# Redesigning a minibinder against FAD:protein FMN transferase

The target was FAD:protein FMN transferase from Microbacterium.

Target sequence: MQQRVALEHPYDGSRAVGVWTLDAGALCASATNRRAWGDGLHHVLDARTGEPVREYAATWAVASDAMTADAVATALFFDGGPRFAERSEASWVRMRTDGSVEWSPHCEAELFV

Starting binder: KVLVLESEDSITVAVEDDDGDIYILTLSKKTGKLKAFIFKDDELEIKDLDDEDVDPKKFSAKESVEKMKKLLEKIINN

The predicted pose of the binder on its target:
């Protein structure tokens, strides 16, 4: 079963950063500029300060199961996230707060960058 | 750094320490499954946990987050 998932731009919900077509597995998306309580996206805060994470605006991860995808998407708000994702065998896309986009090796997402 | 994320399907608490080690605890709201992801020394260990005190059907999201933070602190310190 194939699903096409739009990677919604964190600053403009009418725009997409790309499209990820999935045959299997799970995709999780997280963004710092959204309230996760009721709109389906994670709201990411630095728990020590209560303030949003400042380095990264949004993350997307694909892994074999939903809990792993969730963990990787979360870890990608840390500088060490890409290495965490590598060990999880997950693919990912990450947007910095300046709008620049990076992605994992061999990522199959179609990015409009 | 400590992050808390909640979505419709899950609650996640995550820590990255000064050494770059990453510890993540994820709770499924649908199943009550609790997993720890421990990334230390460039190696990832994934553990399935069973803890009655962390049950999304018994506790609110805020209560679950606080219990998960305490459990994660135990994992980090042990």
């Amino acid at each position: 079963m194939q699903q096409r998932v739009a990677l919604e731009h964190p600053y403009d919900g009418s725009r997409a950063v790309g499209v990820w077509t999935l045959d299997a597995g799970a995709l999780c998306a997280s963004a710092t500029n959204r309230r996760a309580w009721g709109d389906g996206l994670h709201h990411v805060l630095d728990a020590r300060t209560g303030e949003p994470v400042r380095e990264y605006a949004a993350t997307w991860a694909v892994a074999s199961d939903a809990m792993t995808a969730d963990a990787v998407a979360t870890a990608l708000f840390f500088d060490g996230g890409p290495r965490f994702a590598e060990r999880s065998e997950a693919s990912w896309v990450r947007m910095r707060t300046d709008g620049s986009v990076e992605w994992s090796p061999h990522c199959e997402a179609e990015l409009f960058v | 750094k400590v992050l808390v994320l909640e979505s419709e399907d899950s609650i996640t608490v995550a820590v990255e320490d000064d050494d770059g080690d990453i510890y993540i605890l994820t709770l499924s709201k649908k199943t009550g499954k609790l997993k720890a992801f421990i990334f230390k020394d460039d190696e990832l260990e994934i553990k399935d946990l069973d803890d009655e005190d962390v049950d999304p059907k018994k506790f609110s999201a805020k209560e679950s987050v606080e219990k998960m933070k305490k459990l994660l602190e135990k994992i980090i310190n042990n």

All structures and binding effects here were inferred by computation rather than observed.

## Variant 1

The replacements were V2E, L3Y, L5F and A61Y. On the binder's first strand, V2 paired with target A47, L3 touched V44, V53, F77 and F78, and L5 touched H42, V44 and T74; helical A61 had no steady contact. The predicted interface was neither stronger nor weaker. Both rings on the strand added contacts, but binder T12 lost target D70 and T74, perhaps cancelling the benefit.

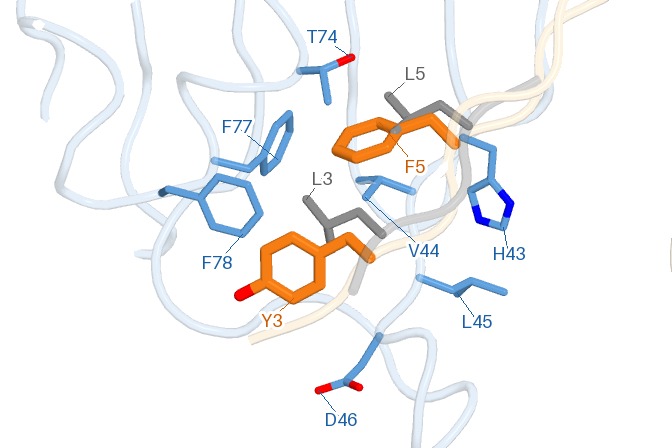
L3Y and L5F near target V44, T74 and F77, with old side chains gray, new ones orange and target residues blue. These views use one predicted model apiece and draw its polar contacts as dashes; the text counts only contacts that most of the models share.

## Variant 2

Next came E6Q, E16L, I24Q and K35F. E6 grazed target L41–H43, E16 touched F78 and hydrogen-bonded to G80's backbone, I24 contacted A71, A75 and F84, and K35 lay against M67. The modeled complex suggested much looser binding than the incumbent's. L16 lost the hydrogen bond. Q24 found backbone partners, but burying its amide on a nonpolar patch was probably costly.

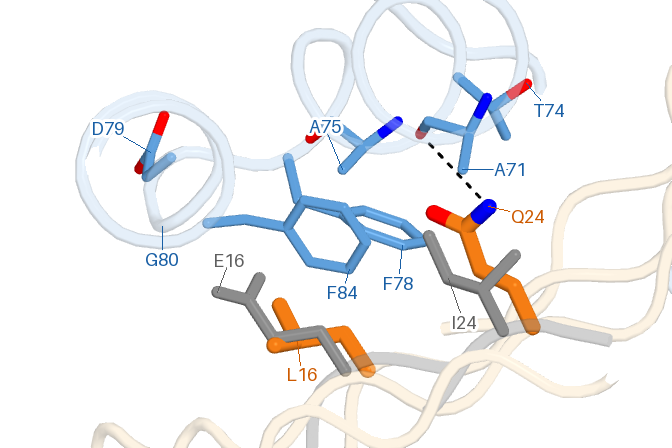
I24Q and E16L beside target A71, A75, F78 and G80.

## Variant 3

This variant combined S10A, I22M and K33E. S10 had hydrogen-bonded to target D70, I22 had covered F78, G80 and F84, and K33 had touched M67. Predicted affinity was essentially unchanged. M22 and E33 kept those partners, while A10 gave up the hydrogen bond, suggesting it was dispensable here.

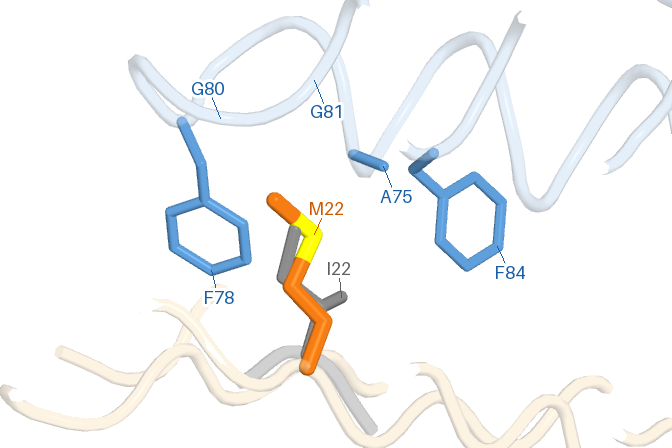
I22M among target F78, G80 and F84.

## Variant 4

E6Q, I22N and K69A changed the binder's light contacts with target L41–H43 and A47, from E6 and K69, along with I22's packing around F78 and F84. In the model, they appeared to compromise binding. Q6 gained backbone pairing with target H43, but A69 lost touch and N22 lost G80. Asparagine was probably a poor partner for those phenylalanines.

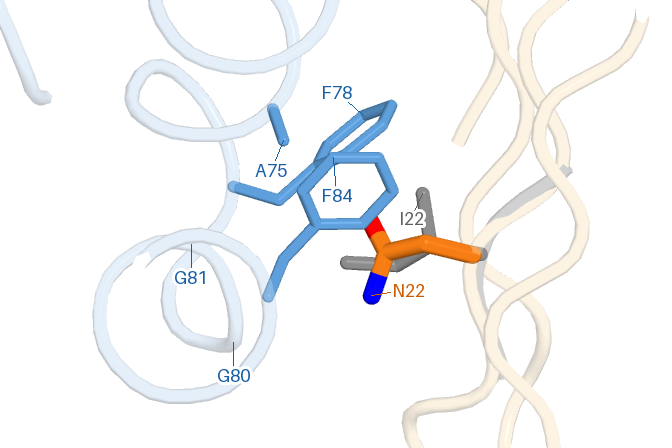
I22N near target F78, G80 and F84.

## Variant 5

V2N, L3F and F39W altered the residues facing target A47, the V44/F78 patch, and R83, F84 and R87, respectively. Evaluated computationally, the set hurt binding badly. Each new residue kept the old partners, although binder D42 lost its salt bridge to target R87. The larger rings may have fitted poorly, but the contacts hardly explained so large a drop.

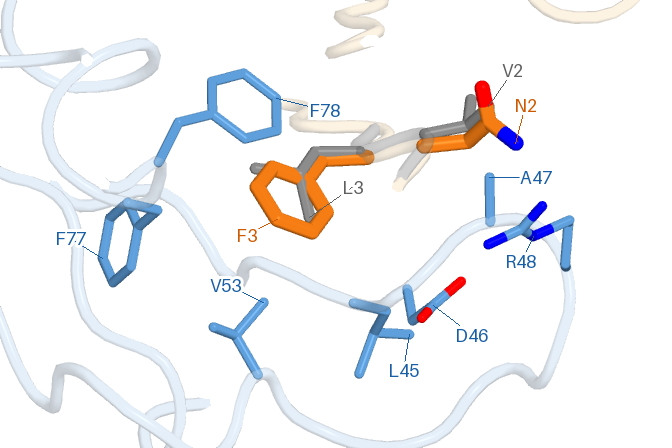
L3F and V2N near target A47, V53, F77 and F78.

## Variant 6

Here the replacements were V2F, A14V, I24Y and L27W. V2 had paired with target A47, A14 had touched F78, and I24 had sat on A71, A75 and F84; L27 lacked a steady partner. The binder was predicted to be far inferior to the incumbent. No reliable bound arrangement emerged, so crowding from the larger side chains was only a guess.

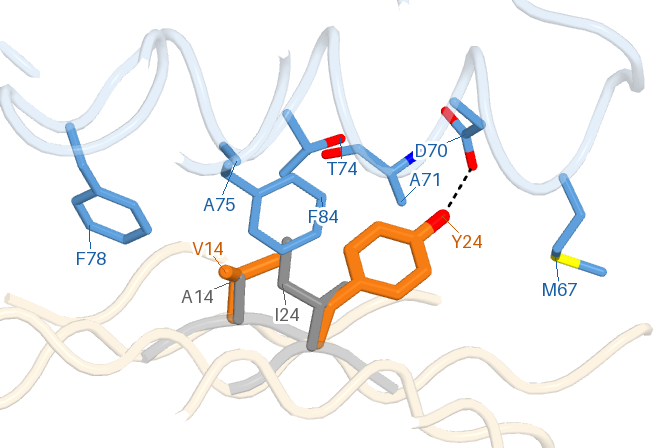
I24Y and A14V with target A71, A75, F78 and F84.

## Variant 7

L5F, I24M, K35E and F39Y replaced residues lying against target V44 and T74, A71 and A75, M67, and R83–F84, respectively. Under these changes, the computed interface became weaker. F5 reached target F77 and M24 reached T74, but binder S10 and T12 lost their hydrogen bonds to target D70. Added bulk may have disturbed the sheet's seating.

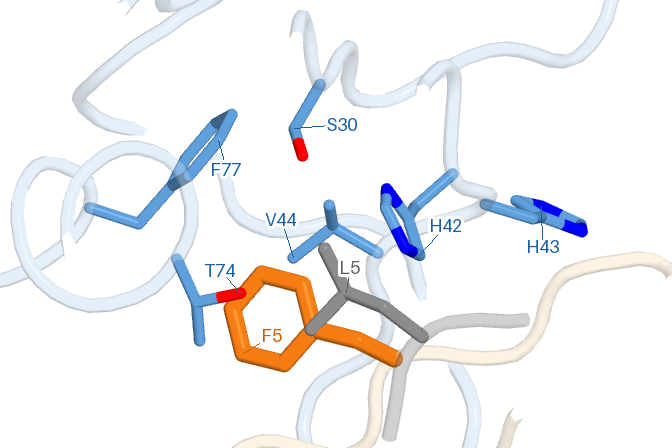
L5F near target V44, T74 and F77.

## Variant 8

This round brought E6N, I22F, L27E and L44A. E6 had brushed target H43, I22 had covered F78 and F84, L27 had no lasting contact, and L44, on the fifth strand, had touched F84, R87 and S88. The model suggested looser binding. F22 added target A75, but A44 lost S88 and binder E16 lost its bond to G80. Crowding at 22 and thinner packing at 44 were both plausible causes.

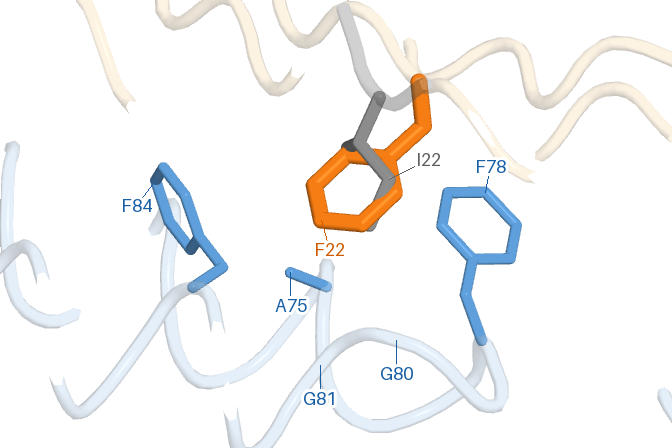
I22F beside target A75, F78 and F84.

## Variant 9

I24G, F39L and L44F changed three residues that all contacted target F84, with I24 also covering A71 and A75. The predicted outcome was a loss of affinity. L39 and F44 kept the old partners, whereas G24 made no steady contact and the binder's hydrogen bonds to target D70 disappeared. Removing the side chain at 24 probably left a cavity.

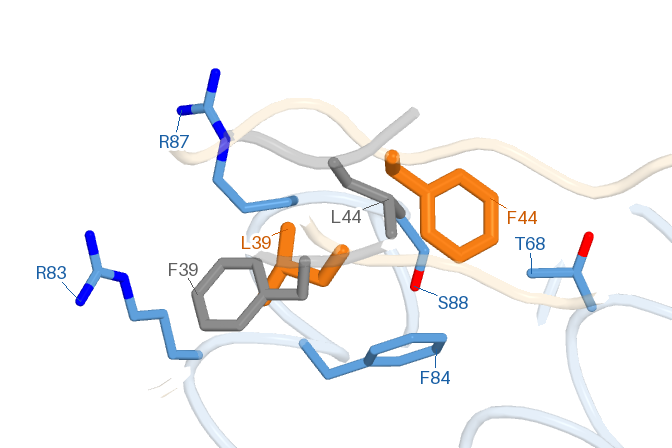
L44F and F39L against target R83, F84, R87 and S88.

## Variant 10

The set was L3I, T12Q, A14L and E16D. L3, A14 and E16 had all touched target F78, while T12 had hydrogen-bonded to D70 and rested on T74. The computed effect appeared neutral. The binder shifted: I3 retained only target F78 and D16 lost the G80 bond, but Q12 bonded to D70 and T74, and L14 reached T74. Gains and losses apparently balanced.

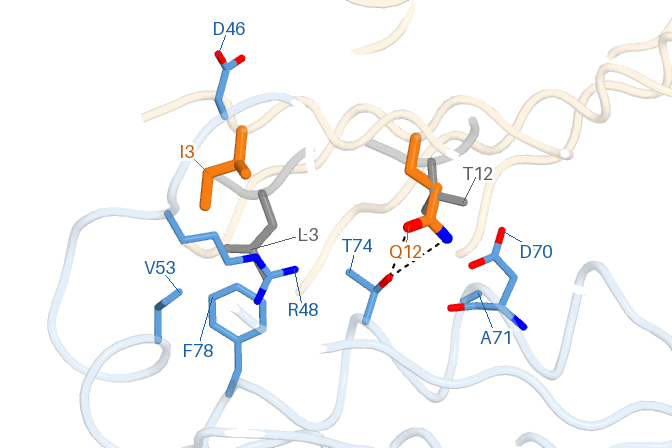
L3I and T12Q near target D70, T74 and F78.

## Variant 11

L5T, T12V and T26V fell on the first three strands. L5 had touched target H42, V44 and T74, T12 had contacted D70 and T74, and T26 had touched M67. In the calculation they helped binding, and this variant became the incumbent. T5 added a hydrogen bond to target T74, V12 traded its D70 bond for packing, and V26 reached D70 and A71. Swapping hydroxyls for methyls at 12 and 26 plausibly improved packing without adding bulk, though no replacement was tested alone.

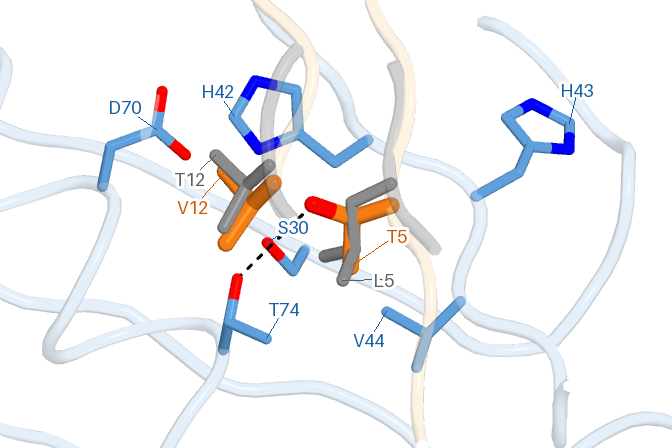
L5T and T12V near target V44, D70 and T74.

## Variant 12

L3M, A14Y and V26L were made on the new incumbent. L3 and A14 had shared target F78, and V26 had covered M67, D70 and A71. The result was predicted to bind less well than the incumbent. Y14 added target A75, but M3 lost V44 and F77, and binder T5 lost T74. The tyrosine may have propped the surfaces apart.

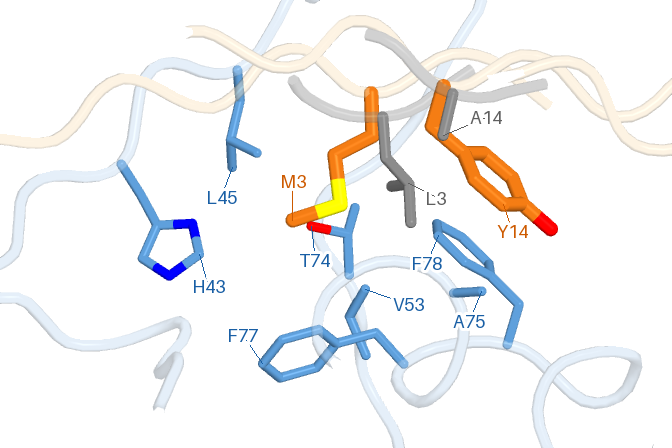
L3M and A14Y around target V53, A75 and F78.

## Variant 13

Next were L3F, E8R and F37G. L3 had occupied the target's V44/F78 patch, loop residue E8 had sat near the like-charged D39, and F37 had covered T68, A71 and F84. The modeled interface became weaker. R8 removed the repulsion but scarcely reached target D39, F3 lost V53, and G37 merely brushed F84. Losing the ring at 37 likely mattered most.

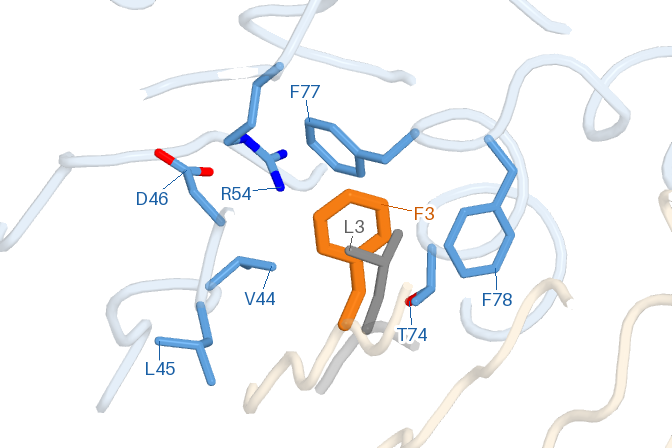
L3F near target V44, F77 and F78.

## Variant 14

V2I, T5R and A14Q replaced residues that had paired with target A47, hydrogen-bonded to T74 and touched F78, respectively. The modeled complex pointed to looser binding. R5 formed a salt bridge with target D70 and Q14 bonded to A75's backbone, yet the binder's first strand lost backbone pairing with L45 and A47. The long side chains may have gained their contacts at that pairing's expense.

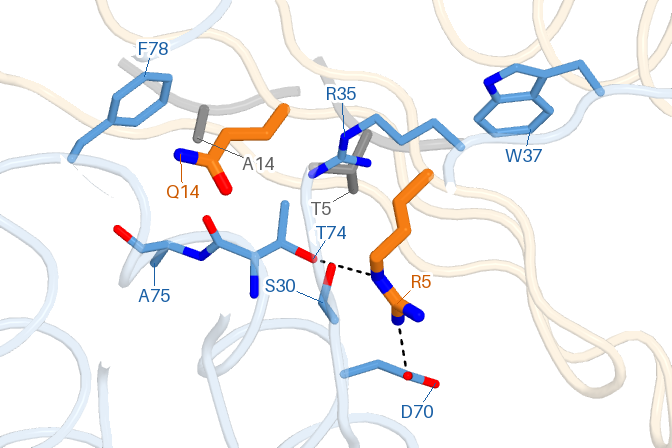
T5R and A14Q near target D70, T74, A75 and F78.

## Variant 15

This variant carried K1G, V2M, E16Q and F39L. K1 had formed a salt bridge with target E55 and touched F78, V2 had paired with A47, E16 had contacted F78 and G80, and F39 had faced R83, F84 and R87. The prediction was a gain of affinity, making this the incumbent. G1 lost the salt bridge and the others kept their partners, so the contacts left the gain unexplained. Neutral Q16 may have suited the surroundings of target D79 better than glutamate did.

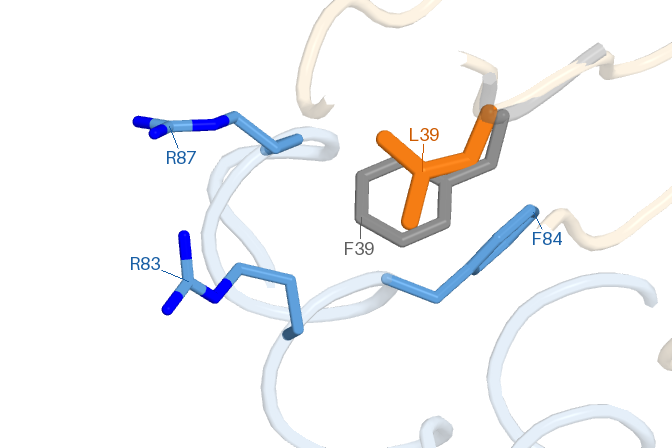
F39L against target R83, F84 and R87.

## Variant 16

T5L and Q16E restored starting residues, alongside V15I and V26P. T5 had bonded to target T74, Q16 had bonded to G80, V15 had grazed F78, and V26 had touched M67 and A71. The set appeared neutral in the model. L5 exchanged the hydrogen bond for contact with target H42, E16 kept its partners, and P26 retained only M67. This suggested that neither T5 nor Q16 was essential.

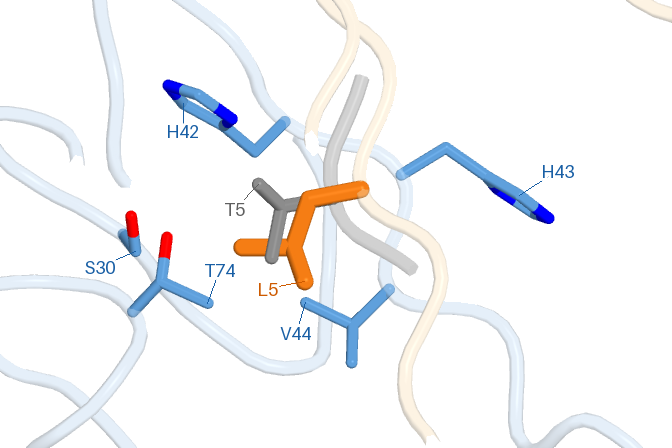
T5L near target H42, V44 and T74.

## Variant 17

The replacements were L3M, V12E, I22Y and L44Y. L3 and I22 had flanked target F78, V12 had rested on D70 and T74, and L44 had touched F84, R87 and S88. By computation, they hurt binding. Both tyrosines gained hydrogen bonds, but E12 put a negative charge beside target D70 and binder T5 lost its T74 bond. Repulsion was a likely contributor.

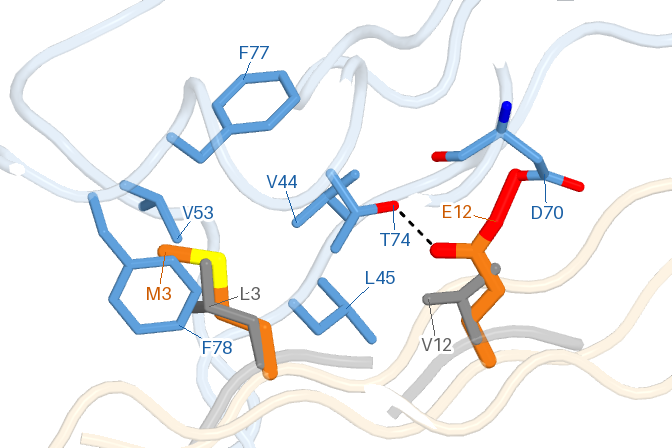
L3M and V12E near target V44, D70, T74 and F78.

## Variant 18

S10G, I22F and I24F changed the serine bonded to target D70 and both isoleucines on F84. Predicted binding was inferior to the incumbent's. The rings added target A75 and T74, respectively, but G10 lost the D70 bond and binder Q16 lost its bond to G80. Neighboring phenylalanines probably overfilled the space.

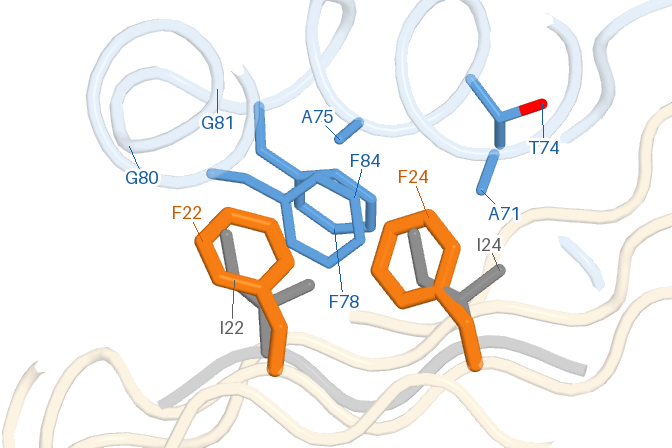
I22F and I24F near target T74, A75, F78 and F84.

## Variant 19

L3K, E6R and A14N altered residues that had touched target V44, V53 and F78, paired with H43's backbone, and contacted F78, respectively. The predicted interface became weaker. The binder shifted, and although N14 reached target T74, neither K3 nor R6 held a steady contact. Lysine was presumably ill suited to the hydrophobic patch.

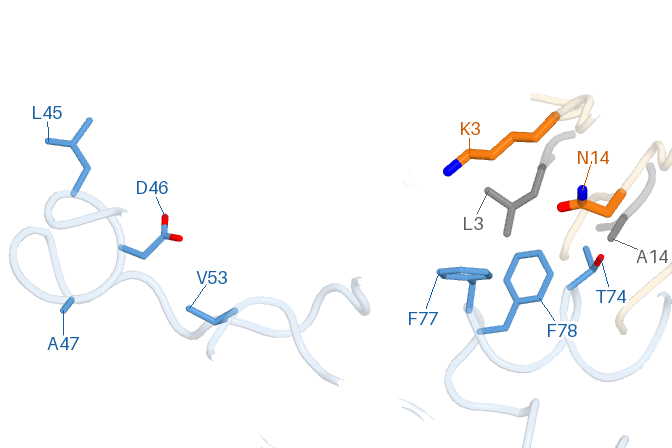
L3K and A14N near target V53, T74 and F78.

## The resulting design

Variant 15 was the best overall, combining L5T, T12V and T26V with K1G, V2M, E16Q and F39L. Its interface was modeled confidently, and it was predicted to bind far better than the starting design.

Final binder: GMLVTESEDSIVVAVQDDDGDIYILVLSKKTGKLKAFILKDDELEIKDLDDEDVDPKKFSAKESVEKMKKLLEKIINN

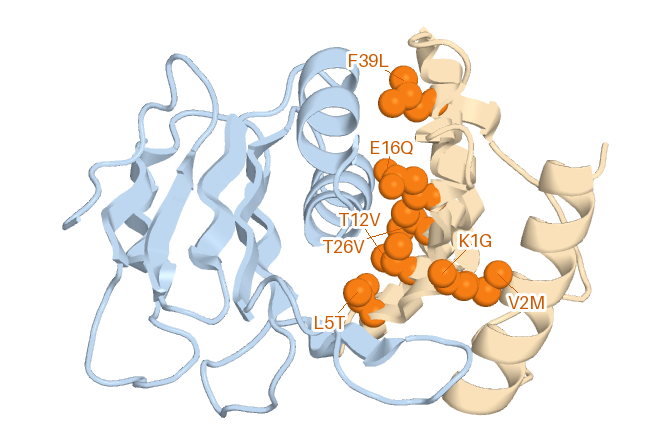
The final complex, with the target pale blue, the binder pale orange and side chains differing from the start as orange spheres.

## What the target appeared to want

The predictions favored a compact, largely hydrophobic sheet, with binder residues 2, 4 and 6 pairing through their backbones with target A47, L45 and H43. Because replacements came in groups, individual preferences remained inferences.

Binder I22 and I24 covered the surface around target A75, F78 and F84. Methionine was tolerated at 22, but every variant replacing I24, or putting a ring at 22, fared worse. The best design also kept L3 on target V44 and F78, A14 on F78, F37 on A71 and F84, and leucines at 39 and 44 against F84 and R87.

Around target M67, D70 and T74, the models favored valine at binder positions 12 and 26, with threonine or leucine at 5. Glutamine or glutamate at 16 could reach target G80's backbone, and binder D42 supplied a salt bridge to R83.

The predictions argued against glycine at 24 or 37, polar residues at 14, 22 or 24, lysine at 3, an acid at 12 and larger rings at 39. Extra hydrogen bonds or salt bridges did not rescue variants that disturbed the existing fit.